Student: One target glutamate sits between two of the nanobody's positive side chains. What surrounds it?

Tutor: An acidic loop, beside strands rich in aromatic residues. Every structure and outcome here comes from computation, with no assay behind it.

Student: The target is a DUF3859 domain-containing protein from Thioalkalivibrio: MKEIWDGSMDTVYYTSDEATLRAPCKVTIGRDQISVSYDLEGENYQYTGTADAPGHFILALANRPEETGGATLHRFPNSKLLEGYWEEGGVKGFWRIRLHEKVEPLGG

The starting nanobody, numbered sequentially like the target, is: QVQLVESGGGLVRTGGSLRLSCAASGSTSRILFFKWYRQAPGLQREWIATIYDKSSIKYASSVEGRFTGSRENEETVYLYLNNLEPEDTAVYYCEVRVVRLQGKYWGQGTQVTVSS

Co-folded model of the target and the binder:
């Protein structure tokens, strides 16, 4: 059973004071799968991944063959907060995702 | 506001080589990476390469083995074009992505013309 959430993400860079705060995202999350999608200047980016332990996800940038990206997210049980790192090329940072409203999937 | 200047294009014979450069200036934020694209008249823009740093470069299959990217520093990248063919004739564009603005910037392009 997968949940679909509207959420927001904060992205912080390890080597600077710069951050992007409250960027809208959509999160699909299940027991062993996760997807995070967001827009950057009109282009959709999607990280997808699988669990390597309960509540711990390893993700990769999936829909941009010209780019590379890797990430992790972890979540305590029933929490609306996910946290982890991300890396795109040589740039590393931290991201935090807050789940706001669950979106009901069409009947099934 | 980021300003990009591509250069190094020109007219060259089949089998020849060129070095394109892209220099970014005016950014108050860290430059993450550069991309090279090209566009021939009447065709869609084609991705050529993404340059993150010296050891992290991706290439389109159409140019792999013939084109080589490099990053001189935070603000400058090159694209070495080898064994050029008439089909490589295009305007070559550089795109840069910056951290703080989450923005993408493009240059005006540099013309590469490969004669038979």
């Amino acid at each position: 059973m997968k949940e679909i959430w509207d959420g927001s993400m904060d992205t912080v860079y390890y080597t600077s004071d710069e951050a992007t705060l409250r960027a809208p995202c959509k999160v699909t999350i299940g027991r062993d799968q996760i997807s995070v999608s967001y827009d950057l200047e009109g282009e959709n980016y999607q990280y997808t991944g699988t669990a390597d332990a309960p509540g711990h996800f390893i993700l990769a940038l999936a829909n941009r063959p010209e780019e590379t990206g890797g990430a992790t997210l972890h979540r305590f049980p029933n929490s609306k907060l996910l946290e982890g790192y991300w890396e795109e090329g040589g740039v590393k940072g931290f991201w935090r995702i807050r789940l706001h409203e669950k979106v009901e999937p069409l009947g099934g | 506001q980021v300003q990009l200047v591509e250069s190094g294009g020109g007219l060259v014979r089949t089998g020849g080589s060129l070095r394109l450069s892209c220099a970014a200036s005016g950014s108050t934020s860290r430059i993450l990476f550069f991309k090279w694209y090209r566009q021939a008249p009447g065709l869609q823009r084609e991705w050529i390469a993404t340059i993150y740093d010296k050891s992290s470069i991706k290439y389109a299959s159409s140019v792999e083995g013939r084109f080589t990217g490099s990053r001189e520093n935070e603000e400058t990248v090159y694209l070495y074009l080898n064994n050029l063919e008439p089909e490589d004739t295009a305007v070559y564009y550089c795109e840069v992505r910056v951290v703080r603005l989450q923005g993408k910037y493009w240059g005006q392009g540099t013309q590469v013309t490969v004669s038979s």

The first trial puts valine in place of the nanobody's Thr50, which hydrogen-bonds to the target's Glu66 backbone, and leucine in place of Val99, which rests against the target's Tyr13 and Glu18. Is it worth synthesizing?

Tutor: Probably not; predicted binding looks unchanged, so the start remains the running best. Val50 trades the hydrogen bond for packing on Glu66, and Leu99 keeps both neighbours.

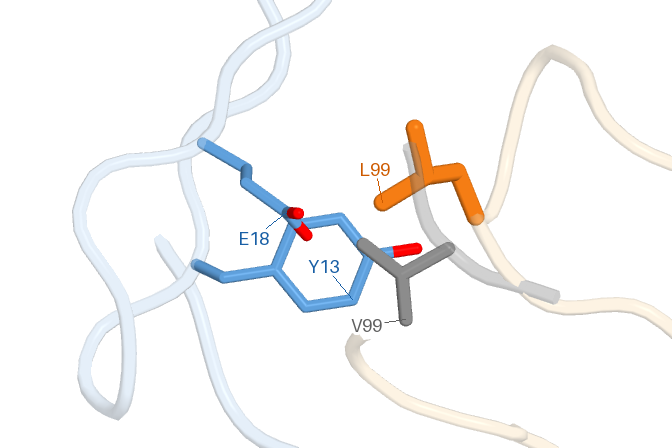
Leucine in place of Val99 near Tyr13 and Glu18, with the old side chain gray, the new orange and target residues blue. Throughout, dashed lines are the polar contacts of just the one model drawn; a bond that most other predictions lack is treated as absent in the text.

Student: Is asparagine in place of Thr50, with histidine in place of Arg100, likely to hurt? Arg100, in CDR3, salt-bridges to the target's Glu18.

Tutor: Yes, it likely hurts. No reliable pose emerges, and either mutation could be responsible.

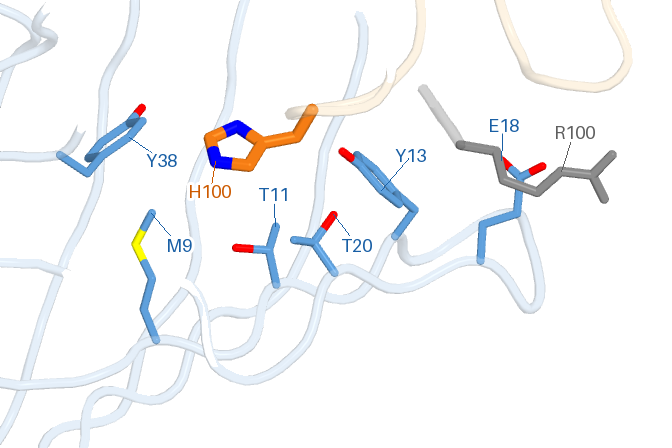
Histidine in place of Arg100, overlaid on the earlier pose near Tyr13 and Glu18.

Student: What about proline in place of Phe33 and serine in place of Lys58? Phe33 lies against the target's Glu67; Lys58 lines the Glu66–Thr68 loop, hydrogen-bonding to the Pro65 and Glu67 backbone.

Tutor: Complex formation is predicted to be strongly disfavoured, with no trustworthy pose. Proline may distort CDR1, and serine may be too short to cover the loop.

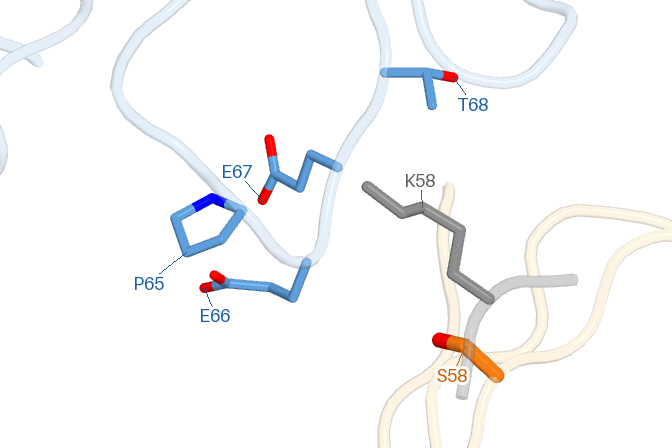
Serine in place of Lys58 beside Pro65 through Thr68.

Student: Does tryptophan in place of Phe33, with arginine in place of Tyr52, gain or lose affinity? Tyr52, in CDR2, hydrogen-bonds to the target's Thr68 backbone and contacts Glu88 and Gly89.

Tutor: It loses much of its predicted affinity, and its placement is uncertain. Tryptophan could crowd the loop, or arginine could replace a needed ring poorly.

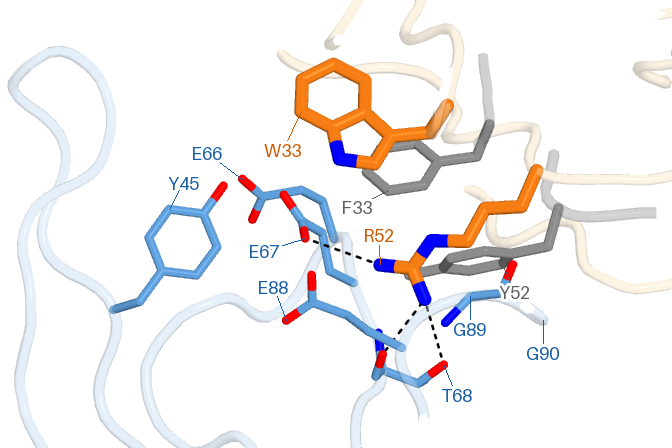
Arginine in place of Tyr52 and tryptophan in place of Phe33, near Glu67, Thr68 and Glu88.

Student: Is serine in place of Lys58 worth making alongside tyrosine in place of Leu101, which grazes the target's Glu41?

Tutor: No, it is predicted to bind far worse, without a dependable pose. Both serine variants fare badly, which casts suspicion on Ser58, though neither isolates it.

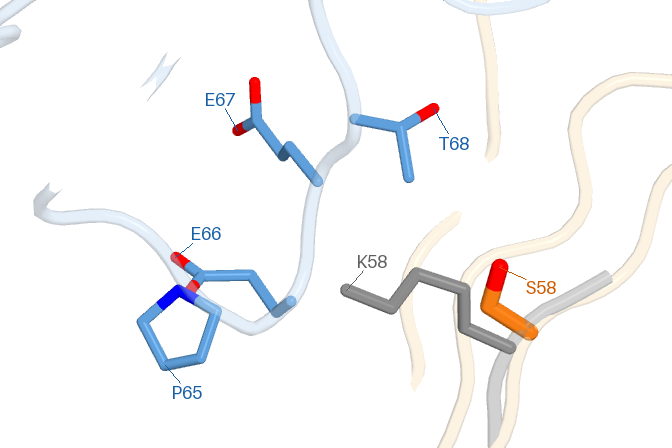
Serine in place of Lys58 alongside Glu66, Glu67 and Thr68.

Student: Would arginine in place of Gln102, which touches the target's Leu40, hurt?

Tutor: No, the predicted interaction stays about the same. Arg102 contacts the target's Thr20 instead and finds no salt bridge, so its charge apparently adds little.

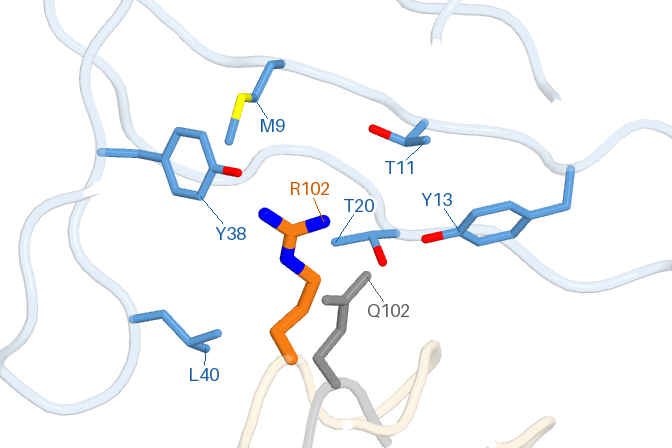
Arginine in place of Gln102 near Thr20 and Leu40.

Student: What does tryptophan in place of Arg100, the partner of Glu18, do to complex formation?

Tutor: It is predicted to leave it essentially unaffected. The salt bridge goes, Trp100's backbone bonds to the target's Thr20, and the nanobody's Arg30 and Lys35 lose contacts. That bridge seems dispensable.

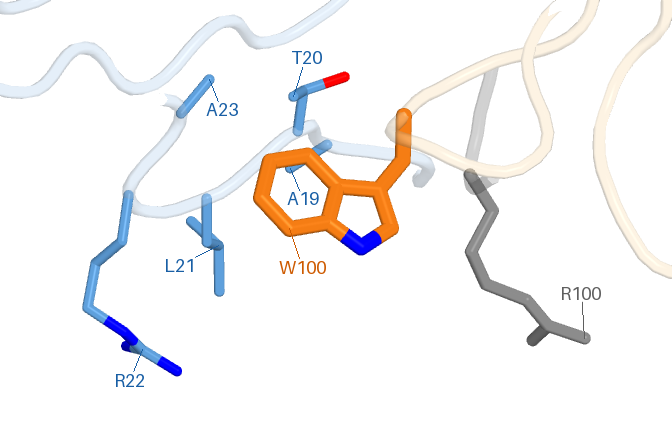
Tryptophan in place of Arg100 near Thr20, with the old binder overlaid on the new pose.

Student: Does lysine in place of Tyr52 alone, at Thr68, Glu88 and Gly89, gain or lose affinity?

Tutor: It loses heavily in the prediction, leaving no convincing pose. This isolates position 52: even beside a glutamate, a flexible positive chain apparently cannot replace tyrosine's ring and hydrogen bond.

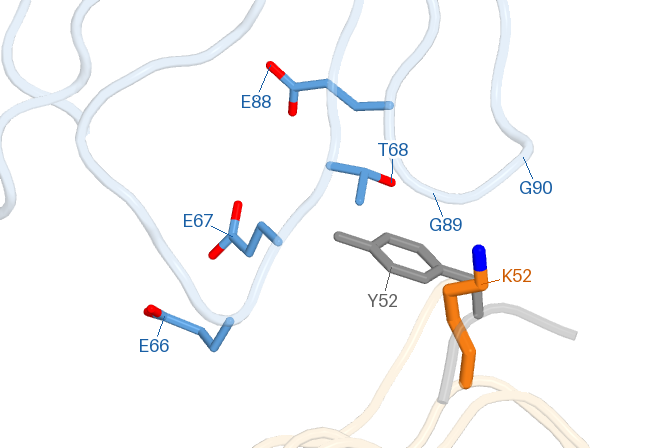
Lysine in place of Tyr52 near Thr68, Glu88 and Gly89.

Student: Is tyrosine in place of Arg100, again at Glu18, worth synthesizing?

Tutor: Probably not; modelled binding hardly moves. Tyr100 settles against the target's Tyr13 and Trp86, with a backbone bond to Tyr13. Aromatic packing may offset the lost bridge.

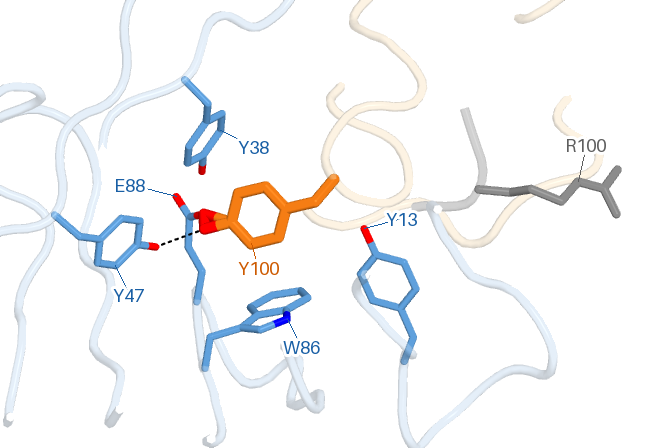
Tyrosine in place of Arg100 near Tyr13 and Trp86, with the old binder overlaid on the new pose.

Student: Would serine in place of Asp53, which just brushes the target's Gly90, hurt?

Tutor: No, predicted binding stays much the same. Ser53 makes no lasting contact, and although the nanobody's Arg30 and Arg100 find new partners, this position seems peripheral here.

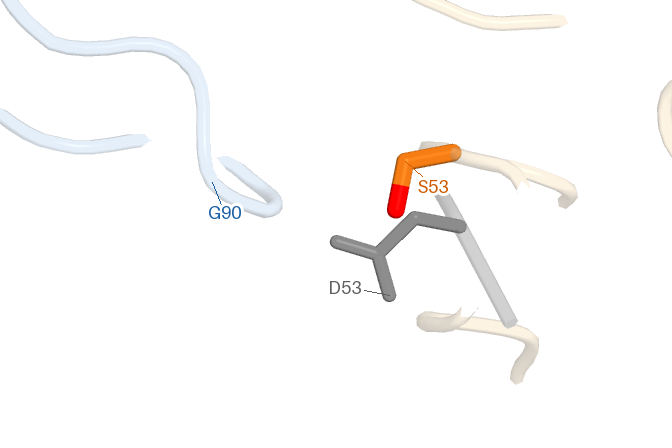
Serine in place of Asp53 near Gly90.

Student: And leucine in place of Arg97? That CDR3 arginine touches the target's Leu40 and salt-bridges to Glu67 and Glu88.

Tutor: Complex formation is predicted to be disfavoured, and the pose becomes unreliable. Leucine cannot balance the two acids, which probably explains it.

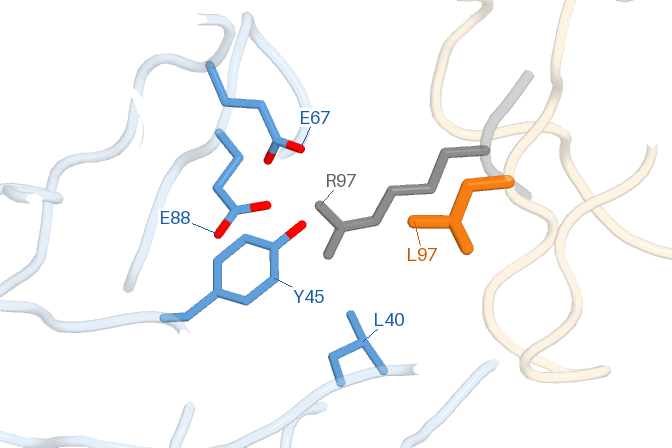
Leucine in place of Arg97 among Leu40, Tyr45, Glu67 and Glu88.

Student: Nothing has displaced the start so far. Does methionine in place of Phe33, against Glu67, gain or lose affinity?

Tutor: It gains predicted affinity and becomes the running best. Met33 still touches Glu67, while Arg97 reaches the target's Tyr45 and Arg100 its Thr11 and Trp86. A slimmer, flexible side chain may let CDR3 settle closer.

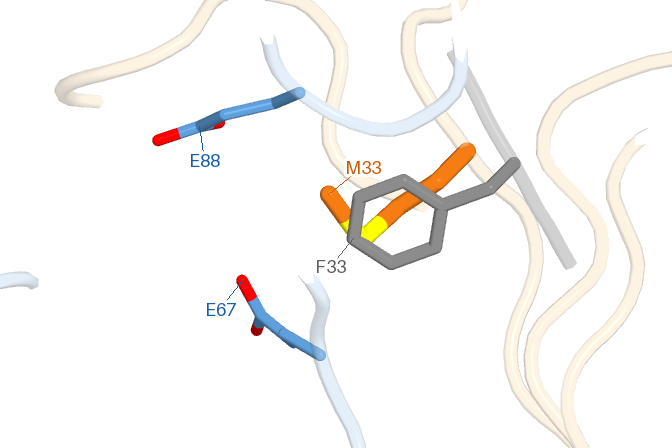
Methionine in place of Phe33 near Glu67 and Glu88.

Student: With Met33 kept, is leucine in place of Val99 plus threonine in place of Leu101 worth making? Val99 now touches the target's Tyr13, and Leu101 its Met9, Thr20 and Tyr38.

Tutor: Yes, likely worth it: predicted binding improves, and both carry forward. Leu99 adds Thr20, while Thr101 fits against the target's Ala23 and Tyr38. Leu99 brought no gain in its earlier pairing, so threonine may matter, but neither is isolated.

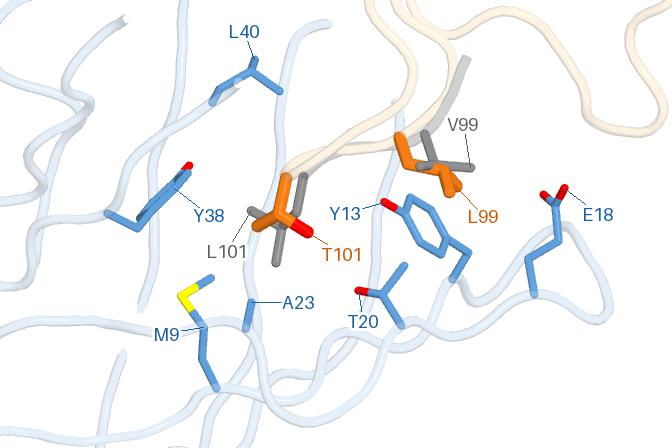
Threonine in place of Leu101 and leucine in place of Val99, near Tyr13, Thr20, Ala23 and Tyr38.

Student: Would aspartate in place of Thr28, with proline in place of Arg100, hurt? Thr28 has no steady partner. Arg100 now bonds to the target's Thr11 and Tyr13, contacts Trp86 and Trp95, and salt-bridges to Glu88.

Tutor: Yes, it likely hurts. Asp28 stays unengaged. Pro100 makes backbone bonds to Tyr13 and Thr20 and touches Glu18, but leaves the tryptophans and Glu88, plausibly the larger cost.

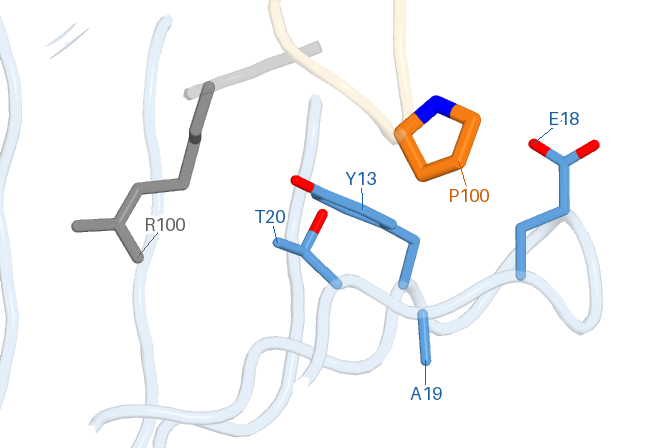
Proline in place of Arg100 near Tyr13, Glu18 and Thr20, with the old binder overlaid on the new pose.

Student: What about proline in place of Arg100 with leucine in place of Met33, the neighbour of Glu67?

Tutor: Complex formation is predicted to be disfavoured. Leu33 leaves Glu67 and scarcely reaches Glu88, while Pro100 touches only the target's Glu18 and Ala19. Proline is the common suspect, though leucine may contribute.

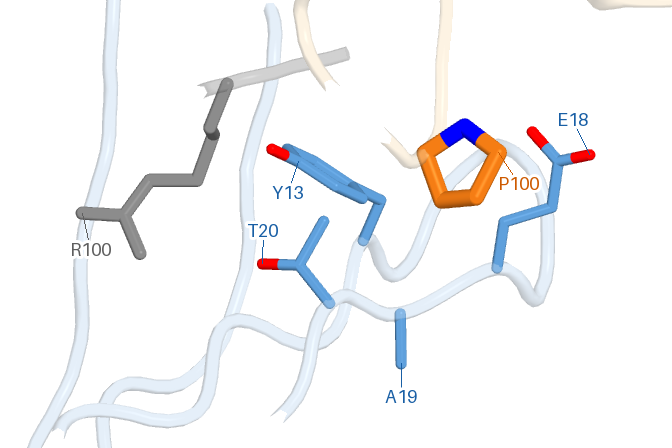
Proline in place of Arg100 near Glu18 and Ala19, with the old binder overlaid on the new pose.

Student: Does aspartate in place of Lys54, with leucine in place of Lys58, gain or lose affinity? Lys54 has no steady contact; Lys58 bonds to the target's Pro65 and Glu67 backbone.

Tutor: It gains predicted affinity, giving a new running best. Leu58 lies along Glu66, Glu67 and Thr68. Asp54 nestles against the target's Gly89 and Gly90, bonding backbone to backbone with Gly89. Either could be responsible, but position 58 seems to need bulk more than charge.

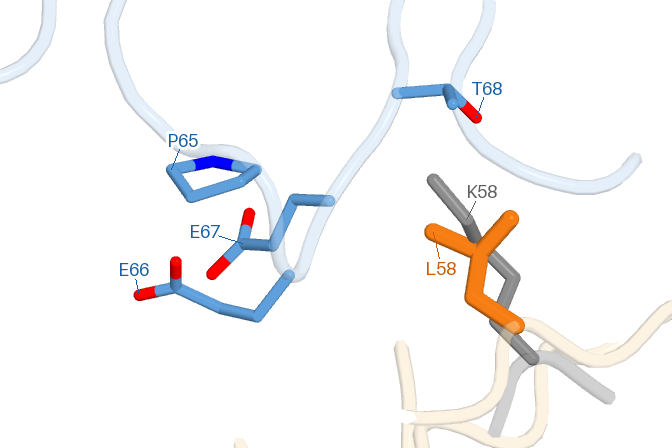
Leucine in place of Lys58 beside Pro65 through Thr68.

Student: Is phenylalanine in place of both Tyr52 and Leu99 worth synthesizing? Tyr52 still holds the target's Thr68, Glu88 and Gly89, and Leu99 touches Tyr13.

Tutor: No, it is predicted to bind far worse. Phe52 retains only Gly89, Phe99 shifts to the target's Ser16 and Glu18, and Asp54 loses its backbone bond. The missing hydroxyl is a plausible cause, as is the extra bulk at 99.

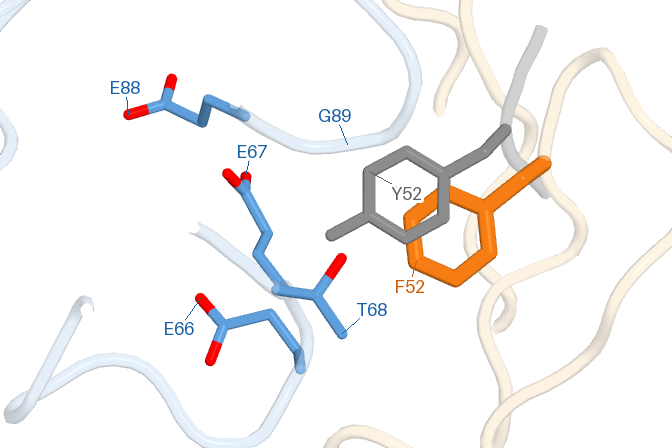
Phenylalanine in place of Tyr52 near Thr68, Glu88 and Gly89.

Student: Would asparagine in place of Arg30 and histidine in place of Lys35 hurt? Arg30 skims the target's Thr15; Lys35 salt-bridges to Glu67.

Tutor: Yes, severely in the prediction, and no credible pose remains. Shorter, mostly neutral histidine probably cannot sustain that bridge, though Asn30 may share the blame.

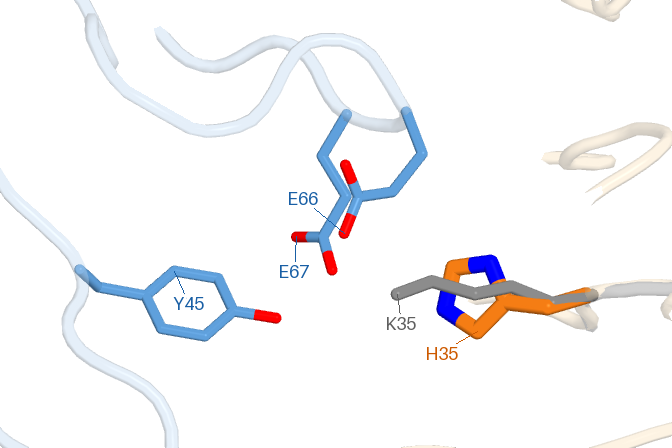
Histidine in place of Lys35, overlaid on the earlier pose near Tyr45, Glu66 and Glu67.

Student: Which design is best overall?

Tutor: The one carrying Met33, Asp54, Leu58, Leu99 and Thr101. It is predicted to bind far better than the start, with moderate confidence in its interface.

Its sequence is: QVQLVESGGGLVRTGGSLRLSCAASGSTSRILMFKWYRQAPGLQREWIATIYDDSSILYASSVEGRFTGSRENEETVYLYLNNLEPEDTAVYYCEVRVLRTQGKYWGQGTQVTVSS

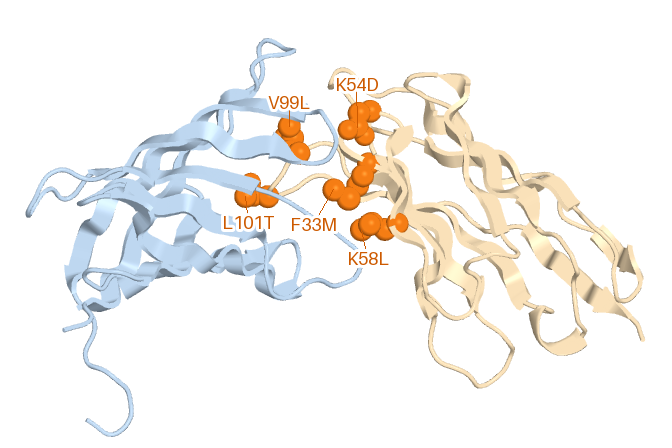
The final complex, with the target pale blue, the binder pale orange and the changed side chains as orange spheres.

Student: So what does this target want?

Tutor: The predictions favour precisely placed positive charge: the nanobody's Arg97 between the target's Glu67 and Glu88, Lys35 at Glu67, and Lys104, never varied, at Glu43. They favour tyrosine at 52, bonding to the Thr68 backbone, with flexible methionine at 33 and leucine at 58 along the acidic loop. Asp54 suits the target's glycine turn, and Leu99 and Thr101 suit its Tyr13 and Tyr38, though each arrived with a partner. Position 100 accommodates arginine or, in the starting design, a large aromatic.

They argue against lysine at 52 and leucine at 97. On evidence from paired mutations only, also avoid serine at 58, proline at 100, histidine at 35 and phenylalanine at 52.